# A nanobody against a bacterial DUF4262 domain-containing protein

The binder covers a stretch of helix and the neighbouring loops on its target, a bacterial DUF4262 domain-containing protein. This surface combines hydrophobic side chains with acidic and other polar groups. All structures and binding effects here are model predictions, not experimental findings.

Target sequence: METNERIVSRKIREDLRRYGWTVLSTVYHNVAFIHTLGLHWSYQHPDFEVLGLPEALGTALLNELAQRVKNGQRVRSGDLLEDVAEDVALWVTANPLDPEGTPLLNGRLRIIWPDNDGRYPWDADCEPCSRTQLLFPDSTMPNREELEAQALSQFALPT

Starting nanobody: QVQLQESGGGLVQSGGSLRLSCAASRNILSFLSMGWYRQAPGNQRELVASISFTGRTKYVDSVKGRFTISRDIAENTVYLQMNSLNPEDTAVYYCKGKGSQDLETEDYWGKGTQVTVSS

Modelled complex:
């Protein structure tokens, strides 16, 4: 019987060969964390990440962005992507806790998505489920409420 | 394989109403967007209404105030409520979903349902 690690390793190798990227997902503090792997090597572009979306939706979103990179589009921190999903503006940041600050060490671009009313996590009254996308999956996580309060106190509104 | 199946088309008198349904073979929240398009004979297929993954809607100007797109996530179904129909709304109506398969995003189309509005 083939192990999980061998199945995942074969998926990664096959995807990188065929497409130049793959999409990986994990659960981090009960939140889906989804990211690309391979855009840096294949297209000299940062990989993408998204938190808080259902796995299938987040995967579709990141595959669309990766296809755009493959086709020559360049995406940078501070970009607002309005044509990826119909009538939804996606915010791109290298540092979700300080959008104008130093990029995170992982080198990925985080995609920040709005709630149903077009509000982002730093807006008043943003839906709580949308605010989970401010979590730091690569650090010790105290609790969701503490992380949200810290993130909100540090973010400036995009201009 | 993703399948989209439209229903609810038919013949209706001017001023009447119809409700179209699009049943999806998978969770509709896996699509970046879903929408309704229409094509009359001799014309290009045009957007009528769309709904994004956040639930935001968009309409072509000619149907604003008359048509409403909605979804029922539990039933994996997208609807188009069409009120105050006129003969210019006569077309084949197609359901479309934008989603991902095998790491590539694709558009998935239903086979269409005929709407005919008599004067």
């Amino acid at each position: 019987m083939e192990t999980n690690e061998r199945i995942v390793s074969r998926k990664i190798r096959e995807d990188l060969r065929r497409y130049g990227w793959t999409v990986l997902s994990t659960v981090y503090h009960n939140v889906a964390f989804i990211h690309t792997l391979g855009l840096h090597w294949s297209y000299q572009h940062p990989d993408f990440e998204v938190l808080g979306l259902p796995e299938a939706l987040g995967t579709a979103l990141l595959n669309e962005l990766a296809q755009r990179v493959k086709n020559g589009q360049r995406v940078r921190s501070g970009d607002l992507l309005e044509d990826v999903a119909e009538d939804v503006a996606l915010w791109v940041t290298a540092n979700p806790l300080d959008p104008e600050g130093t990029p995170l060490l992982n080198g990925r671009l985080r995609i920040i998505w709005p709630d149903n009313d077009g509000r982002y996590p730093w807006d008043a009254d943003c839906e709580p489920c949308s605010r989970t996308q401010l979590l730091f999956p690569d650090s010790t996580m105290p609790n969701r409420e503490e992380l949200e309060a810290q993130a909100l106190s540090q973010f400036a509104l995009p201009t | 394989q993703v399948q989209l199946q439209e229903s609810g088309g038919g013949l209706v008198q001017s001023g009447g109403s119809l409700r179209l349904s699009c049943a999806a073979s998978r969770n509709i929240l896996s699509f970046l967007s879903m929408g309704w398009y229409r094509q009359a004979p001799g014309n290009q297929r045009e957007l009528v209404a769309s709904i994004s993954f956040t639930g935001r809607t968009k309409y072509v100007d000619s149907v604003k105030g008359r048509f409403t797109i909605s979804r029922d996530i539990a039933e994996n179904t997208v609807y188009l409520q069409m009120n105050s129909l006129n003969p210019e709304d006569t077309a084949v109506y197609y359901c479309k979903g934008k989603g991902s398969q095998d790491l590539e995003t694709e558009d998935y189309w239903g086979k269409g349902t005929q709407v005919t509005v008599s004067s």

Numbering is sequential along each chain, rather than by an antibody scheme. Every mutation is in the binder, and each mutant is built on and compared with the baseline, the best design so far.

## CDR2 and the acidic loop

As for Ser50 to Met, Ser52 to Val and Arg56 to His together, the binder is predicted to bind worse. Met50 only grazes target Glu86, as serine did, while Val52 and His56 settle against target Val88. His56 makes a backbone hydrogen bond to target Asn116, but the arginine's bond to the backbone of target Asp87 goes, and binder Phe53 leaves Val88. The new contacts apparently fail to compensate.

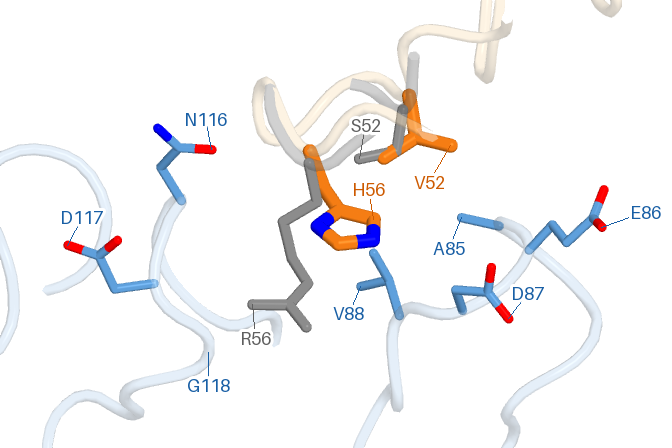
Arg56 to His and Ser52 to Val near target Asp87, Val88 and Asn116, with old side chains gray, new ones orange and target residues blue. Dashes in these pictures mark polar contacts in a single prediction; the text goes by what most predictions agree on, which may be fewer bonds.

With Arg56 to His alone, the modelled association deteriorates. Histidine rests against target Asp87 without the hydrogen bond, although binder Phe53 gains target Leu53. Arginine's reach and positive charge probably suit this acidic loop better.

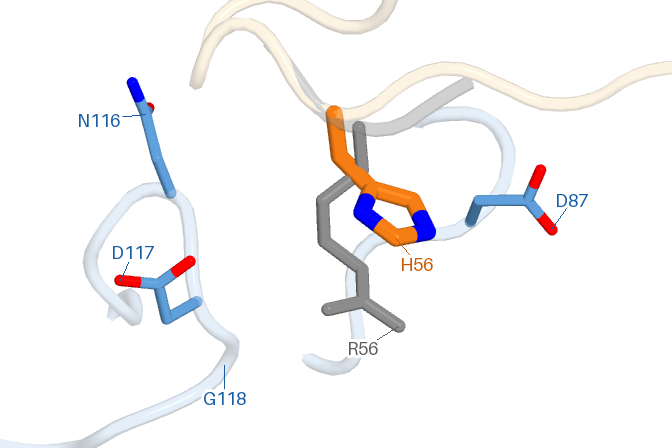
Arg56 to His beside target Asp87 and Asn116.

Ser50 to Tyr gives looser predicted binding. Serine hardly meets target Glu86, whereas tyrosine lies against both Glu86 and Asp87. A bulky ring may shield these carboxylates from water without offering enough in return.

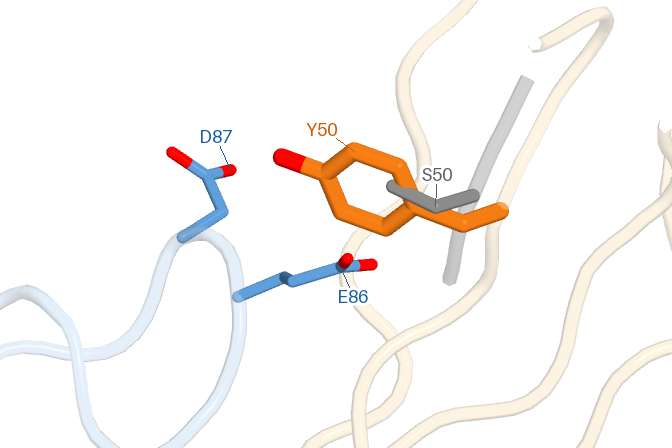
Ser50 to Tyr beside target Glu86 and Asp87.

## CDR1 and CDR3 along the helix

As for Leu32 to Lys with Ser33 to Asp, predicted binding ends up far worse. The mutant cannot be placed reliably, so its contacts are unknown. Leu32 sits against target Ala60, Leu61 and Glu64, and Ser33 is near target Glu86. Burying a charge or setting acid beside acid could each be responsible.

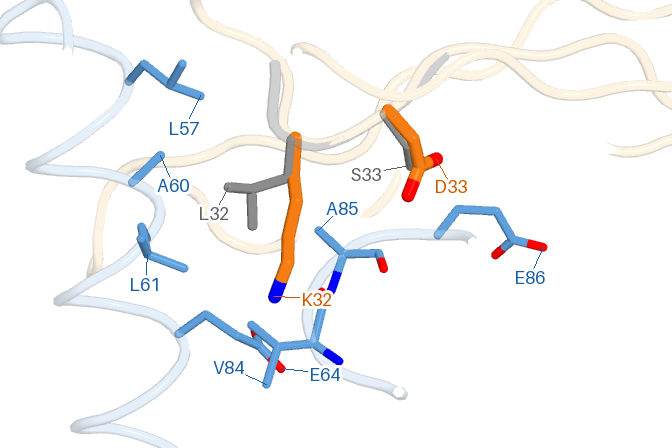
Leu32 to Lys and Ser33 to Asp, laid onto the baseline's pose, near target Ala60, Leu61, Glu64 and Glu86.

With Leu32 to Ile, Glu104 to Ile and Thr105 to Val, the computed association improves, and this becomes the baseline. Ile32 keeps target Ala60 and Leu61 and trades Glu64 for Ala85, while binder Phe53 gains target Leu53 and Leu61. Ile104 stays against target Tyr19. Val105 keeps the packing against target Asn63 and Glu64 and the backbone bond to Gln67, but loses threonine's side-chain hydrogen bonds. Better hydrophobic packing is a plausible cause, though no single mutation can be credited.

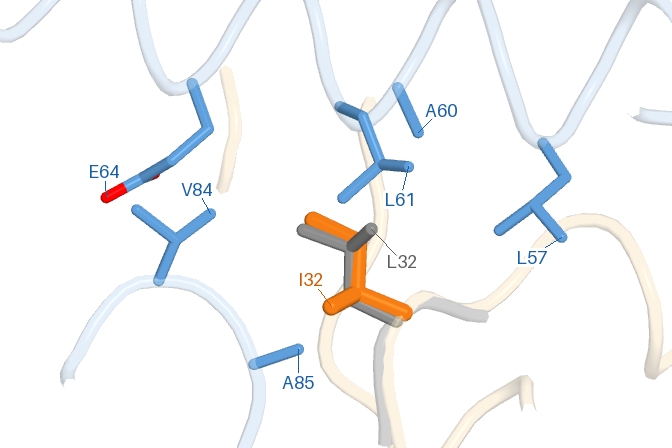
Leu32 to Ile among target Ala60, Leu61, Glu64 and Ala85.

Leu29 to Asp tightens predicted binding and is carried forward. Leucine only brushes target Leu57, and aspartate brushes Leu57 and Pro54. These faint contacts do not explain the gain.

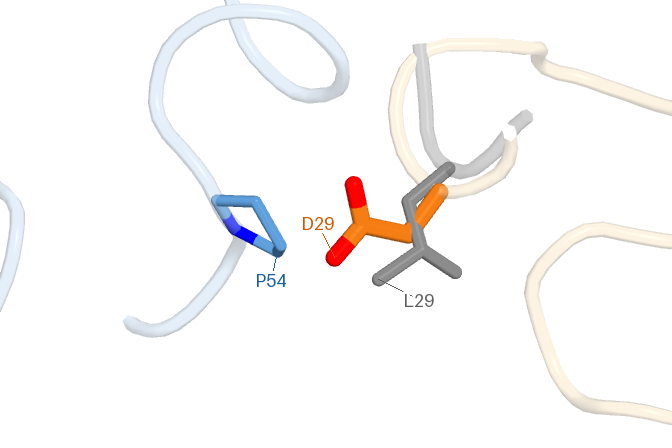
Leu29 to Asp near target Pro54.

As for Ile32 to Leu, Asp102 to Pro and Ile104 to Pro, the binder is expected to bind far worse. Leu32 swaps target Ala85 back for Glu64, and binder Phe53 loses target Leu53 and Trp113. Pro102 gives up the backbone hydrogen bond to target Asn63, and Pro104 scarcely reaches target Tyr19. Proline restricts the backbone and lacks an amide hydrogen, so CDR3 may be distorted despite gaining contacts at Ser100 and Gln101.

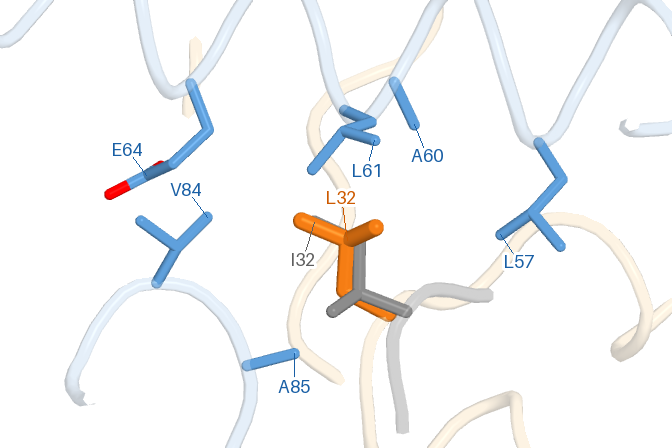
Ile32 to Leu among target Ala60, Leu61, Glu64 and Ala85.

## The hydrophobic pocket and its surroundings

With Phe53 to Met and Ser100 to Tyr, the predicted association deteriorates sharply, leaving no trustworthy pose. In the baseline, Phe53 nests among target Leu53, Leu57, Leu61, Ala85, Val88 and Trp113, while Ser100 touches target Ala60 and hydrogen-bonds to Asn63. Flexible methionine may fill the pocket poorly, or tyrosine may crowd the helix.

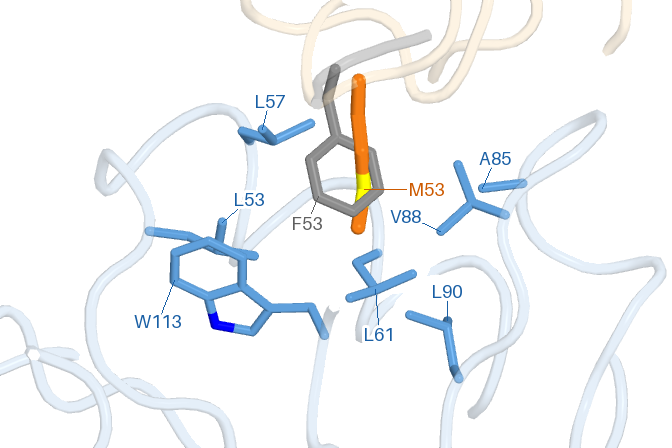
Phe53 to Met among target Leu53, Leu57, Leu61, Val88 and Trp113.

Ser52 to Arg with Leu103 to Asn binds more tightly in the model and becomes the baseline. Where serine made only glancing contact, Arg52 lies along target Glu86 and Val88 and hydrogen-bonds to the Glu86 backbone. Asn103 gives up leucine's contacts with target Asp15 and Asn63, keeps Tyr19 and Trp21, and bonds to the Trp21 backbone.

Nearby, binder Ser33 gains a hydrogen bond to target Glu86, Lys58 a salt bridge to Asp87, and Phe53 a contact with Leu90. Binder Thr54 and Arg56 let go of target Val88 and Asp87, respectively. The new polar network probably outweighs those losses, but the two mutations cannot be separated.

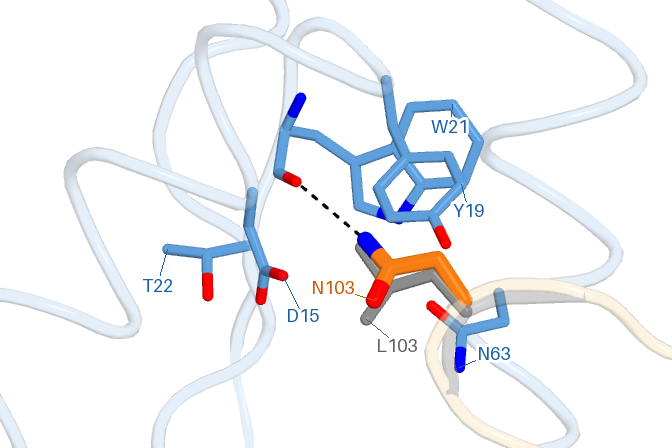
Leu103 to Asn near target Asp15, Tyr19, Trp21 and Asn63.

## CDR contacts around the rim

As for Asp29 to Tyr with Asp102 to Glu, predicted binding is about as good as before, so the baseline stays. Asp29 by now rests against target Pro54, whereas tyrosine just skims Leu57. Glu102 keeps the backbone bond to target Asn63 and adds a salt bridge to Arg18 and a hydrogen bond to Tyr19. Water may compete with these bonds and limit their value.

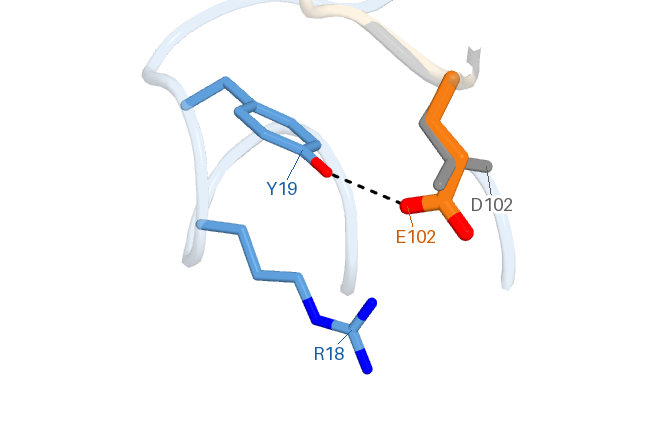
Asp102 to Glu beside target Arg18 and Tyr19.

With Asp29 to Glu alone, the modelled association holds, and the baseline is unchanged. Glutamate likewise exchanges target Pro54 for a light touch on Leu57, suggesting that the Pro54 contact is dispensable.

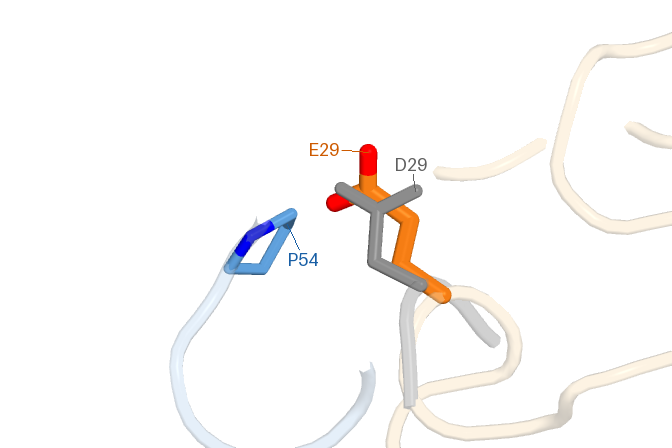
Asp29 to Glu near target Pro54.

Combining Thr54 to Tyr, Ser100 to Asp and Val105 to Gly gives far looser predicted binding and no dependable pose. The original residues meet the target at Pro114 (Thr54), Ala60 and Asn63 (Ser100), and Asn63 and Glu64 (Val105). Added bulk, a new charge or lost packing could each contribute.

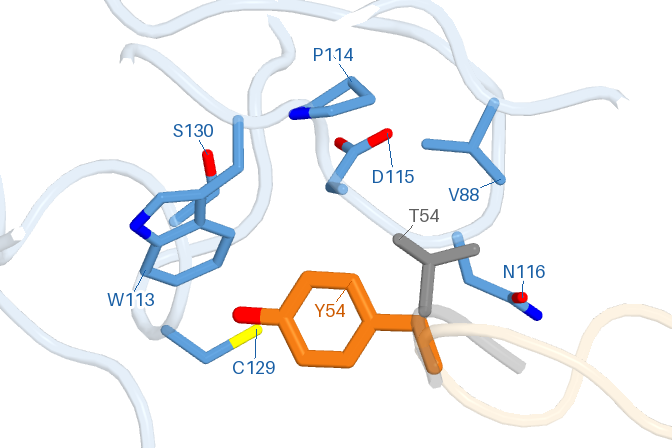
Thr54 to Tyr near target Trp113, Pro114 and Asn116.

As for Ile32 to Val with Asp102 to Ser, the binder comes out far worse in the model. Val32 still meets target Ala60, Leu61 and Ala85, and Ser102 keeps the backbone bond to Asn63. Binder Phe53 loses target Leu90 and Ser100 loses Ala60, hinting at a looser fit, but the contacts hardly account for so large a drop.

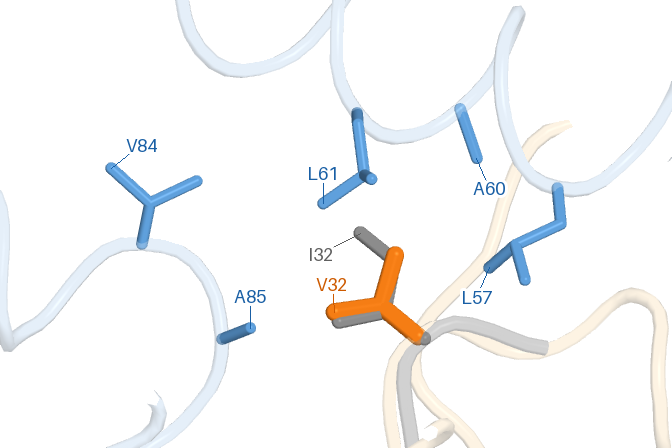
Ile32 to Val among target Ala60, Leu61 and Ala85.

With Ser30 to Gly, the predicted association holds, and the mutation is not kept. Both residues only graze target Ala56, Leu57 and Ala60, so the side chain probably contributes little.

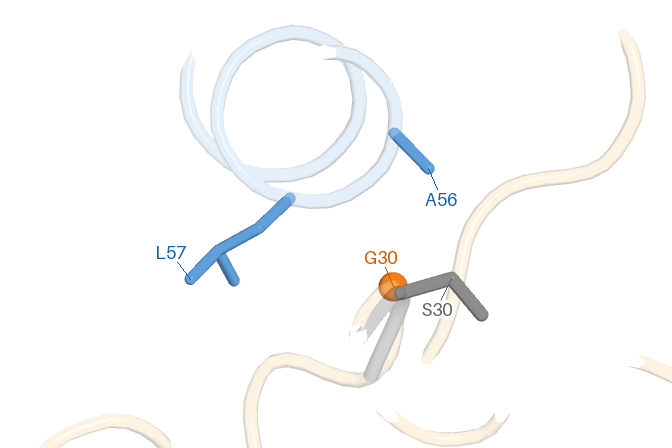
Ser30 to Gly near target Ala56 and Leu57.

Thr54 to Gln with Ser100 to Tyr is predicted to bind far more loosely. Position 54 shifts from target Pro114 to Trp113. Tyr100 lies against target Thr59 and Ala60 but loses serine's bond to Asn63. Binder Arg52 gains a salt bridge to target Asp87 yet leaves Val88, and both it and Ser50 lose hydrogen bonds to Glu86. The larger side chains may be displacing CDR2.

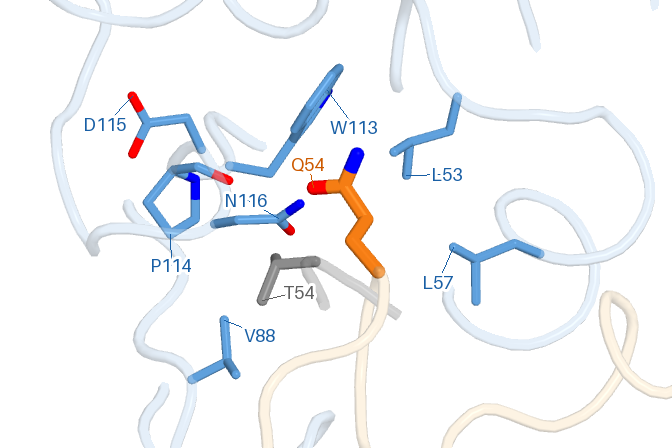
Thr54 to Gln near target Trp113 and Pro114.

## What the target wants

The best design carries Asp29, Ile32, Arg52, Asn103, Ile104 and Val105. It has a confidently modelled interface and is predicted to bind far better than the start.

Final nanobody: QVQLQESGGGLVQSGGSLRLSCAASRNIDSFISMGWYRQAPGNQRELVASIRFTGRTKYVDSVKGRFTISRDIAENTVYLQMNSLNPEDTAVYYCKGKGSQDNIVEDYWGKGTQVTVSS

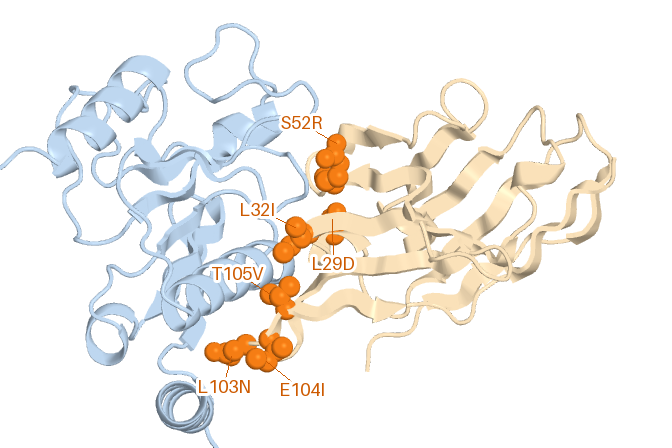
The final complex, with the target pale blue, the binder pale orange and side chains that differ from the start as orange spheres.

The predictions favor a hydrophobic centre, with binder Phe53 in the pocket lined by target Leu57, Leu61, Val88 and Trp113, and Ile32 beside it. At target Glu86 and Asp87, they favor small hydroxyls and positive charges: binder Ser33, Ser50, Arg52, Lys58 and Lys96. In CDR3, the preferred set has Ser100 and the backbone of residue 102 bonded to target Asn63, Asn103 bonded to the Trp21 backbone, and hydrophobic Ile104 and Val105 against Tyr19 and the helix.

Binder position 29 accepts Asp or Glu, and position 30 accepts Ser or Gly. The predictions argue against Tyr50 and His56, each tested alone on the starting design. They also discourage replacing Ile32 or Phe53, enlarging Thr54 or Ser100, placing an acid at 33, and putting prolines at 102 and 104, although that evidence comes only from combined mutations.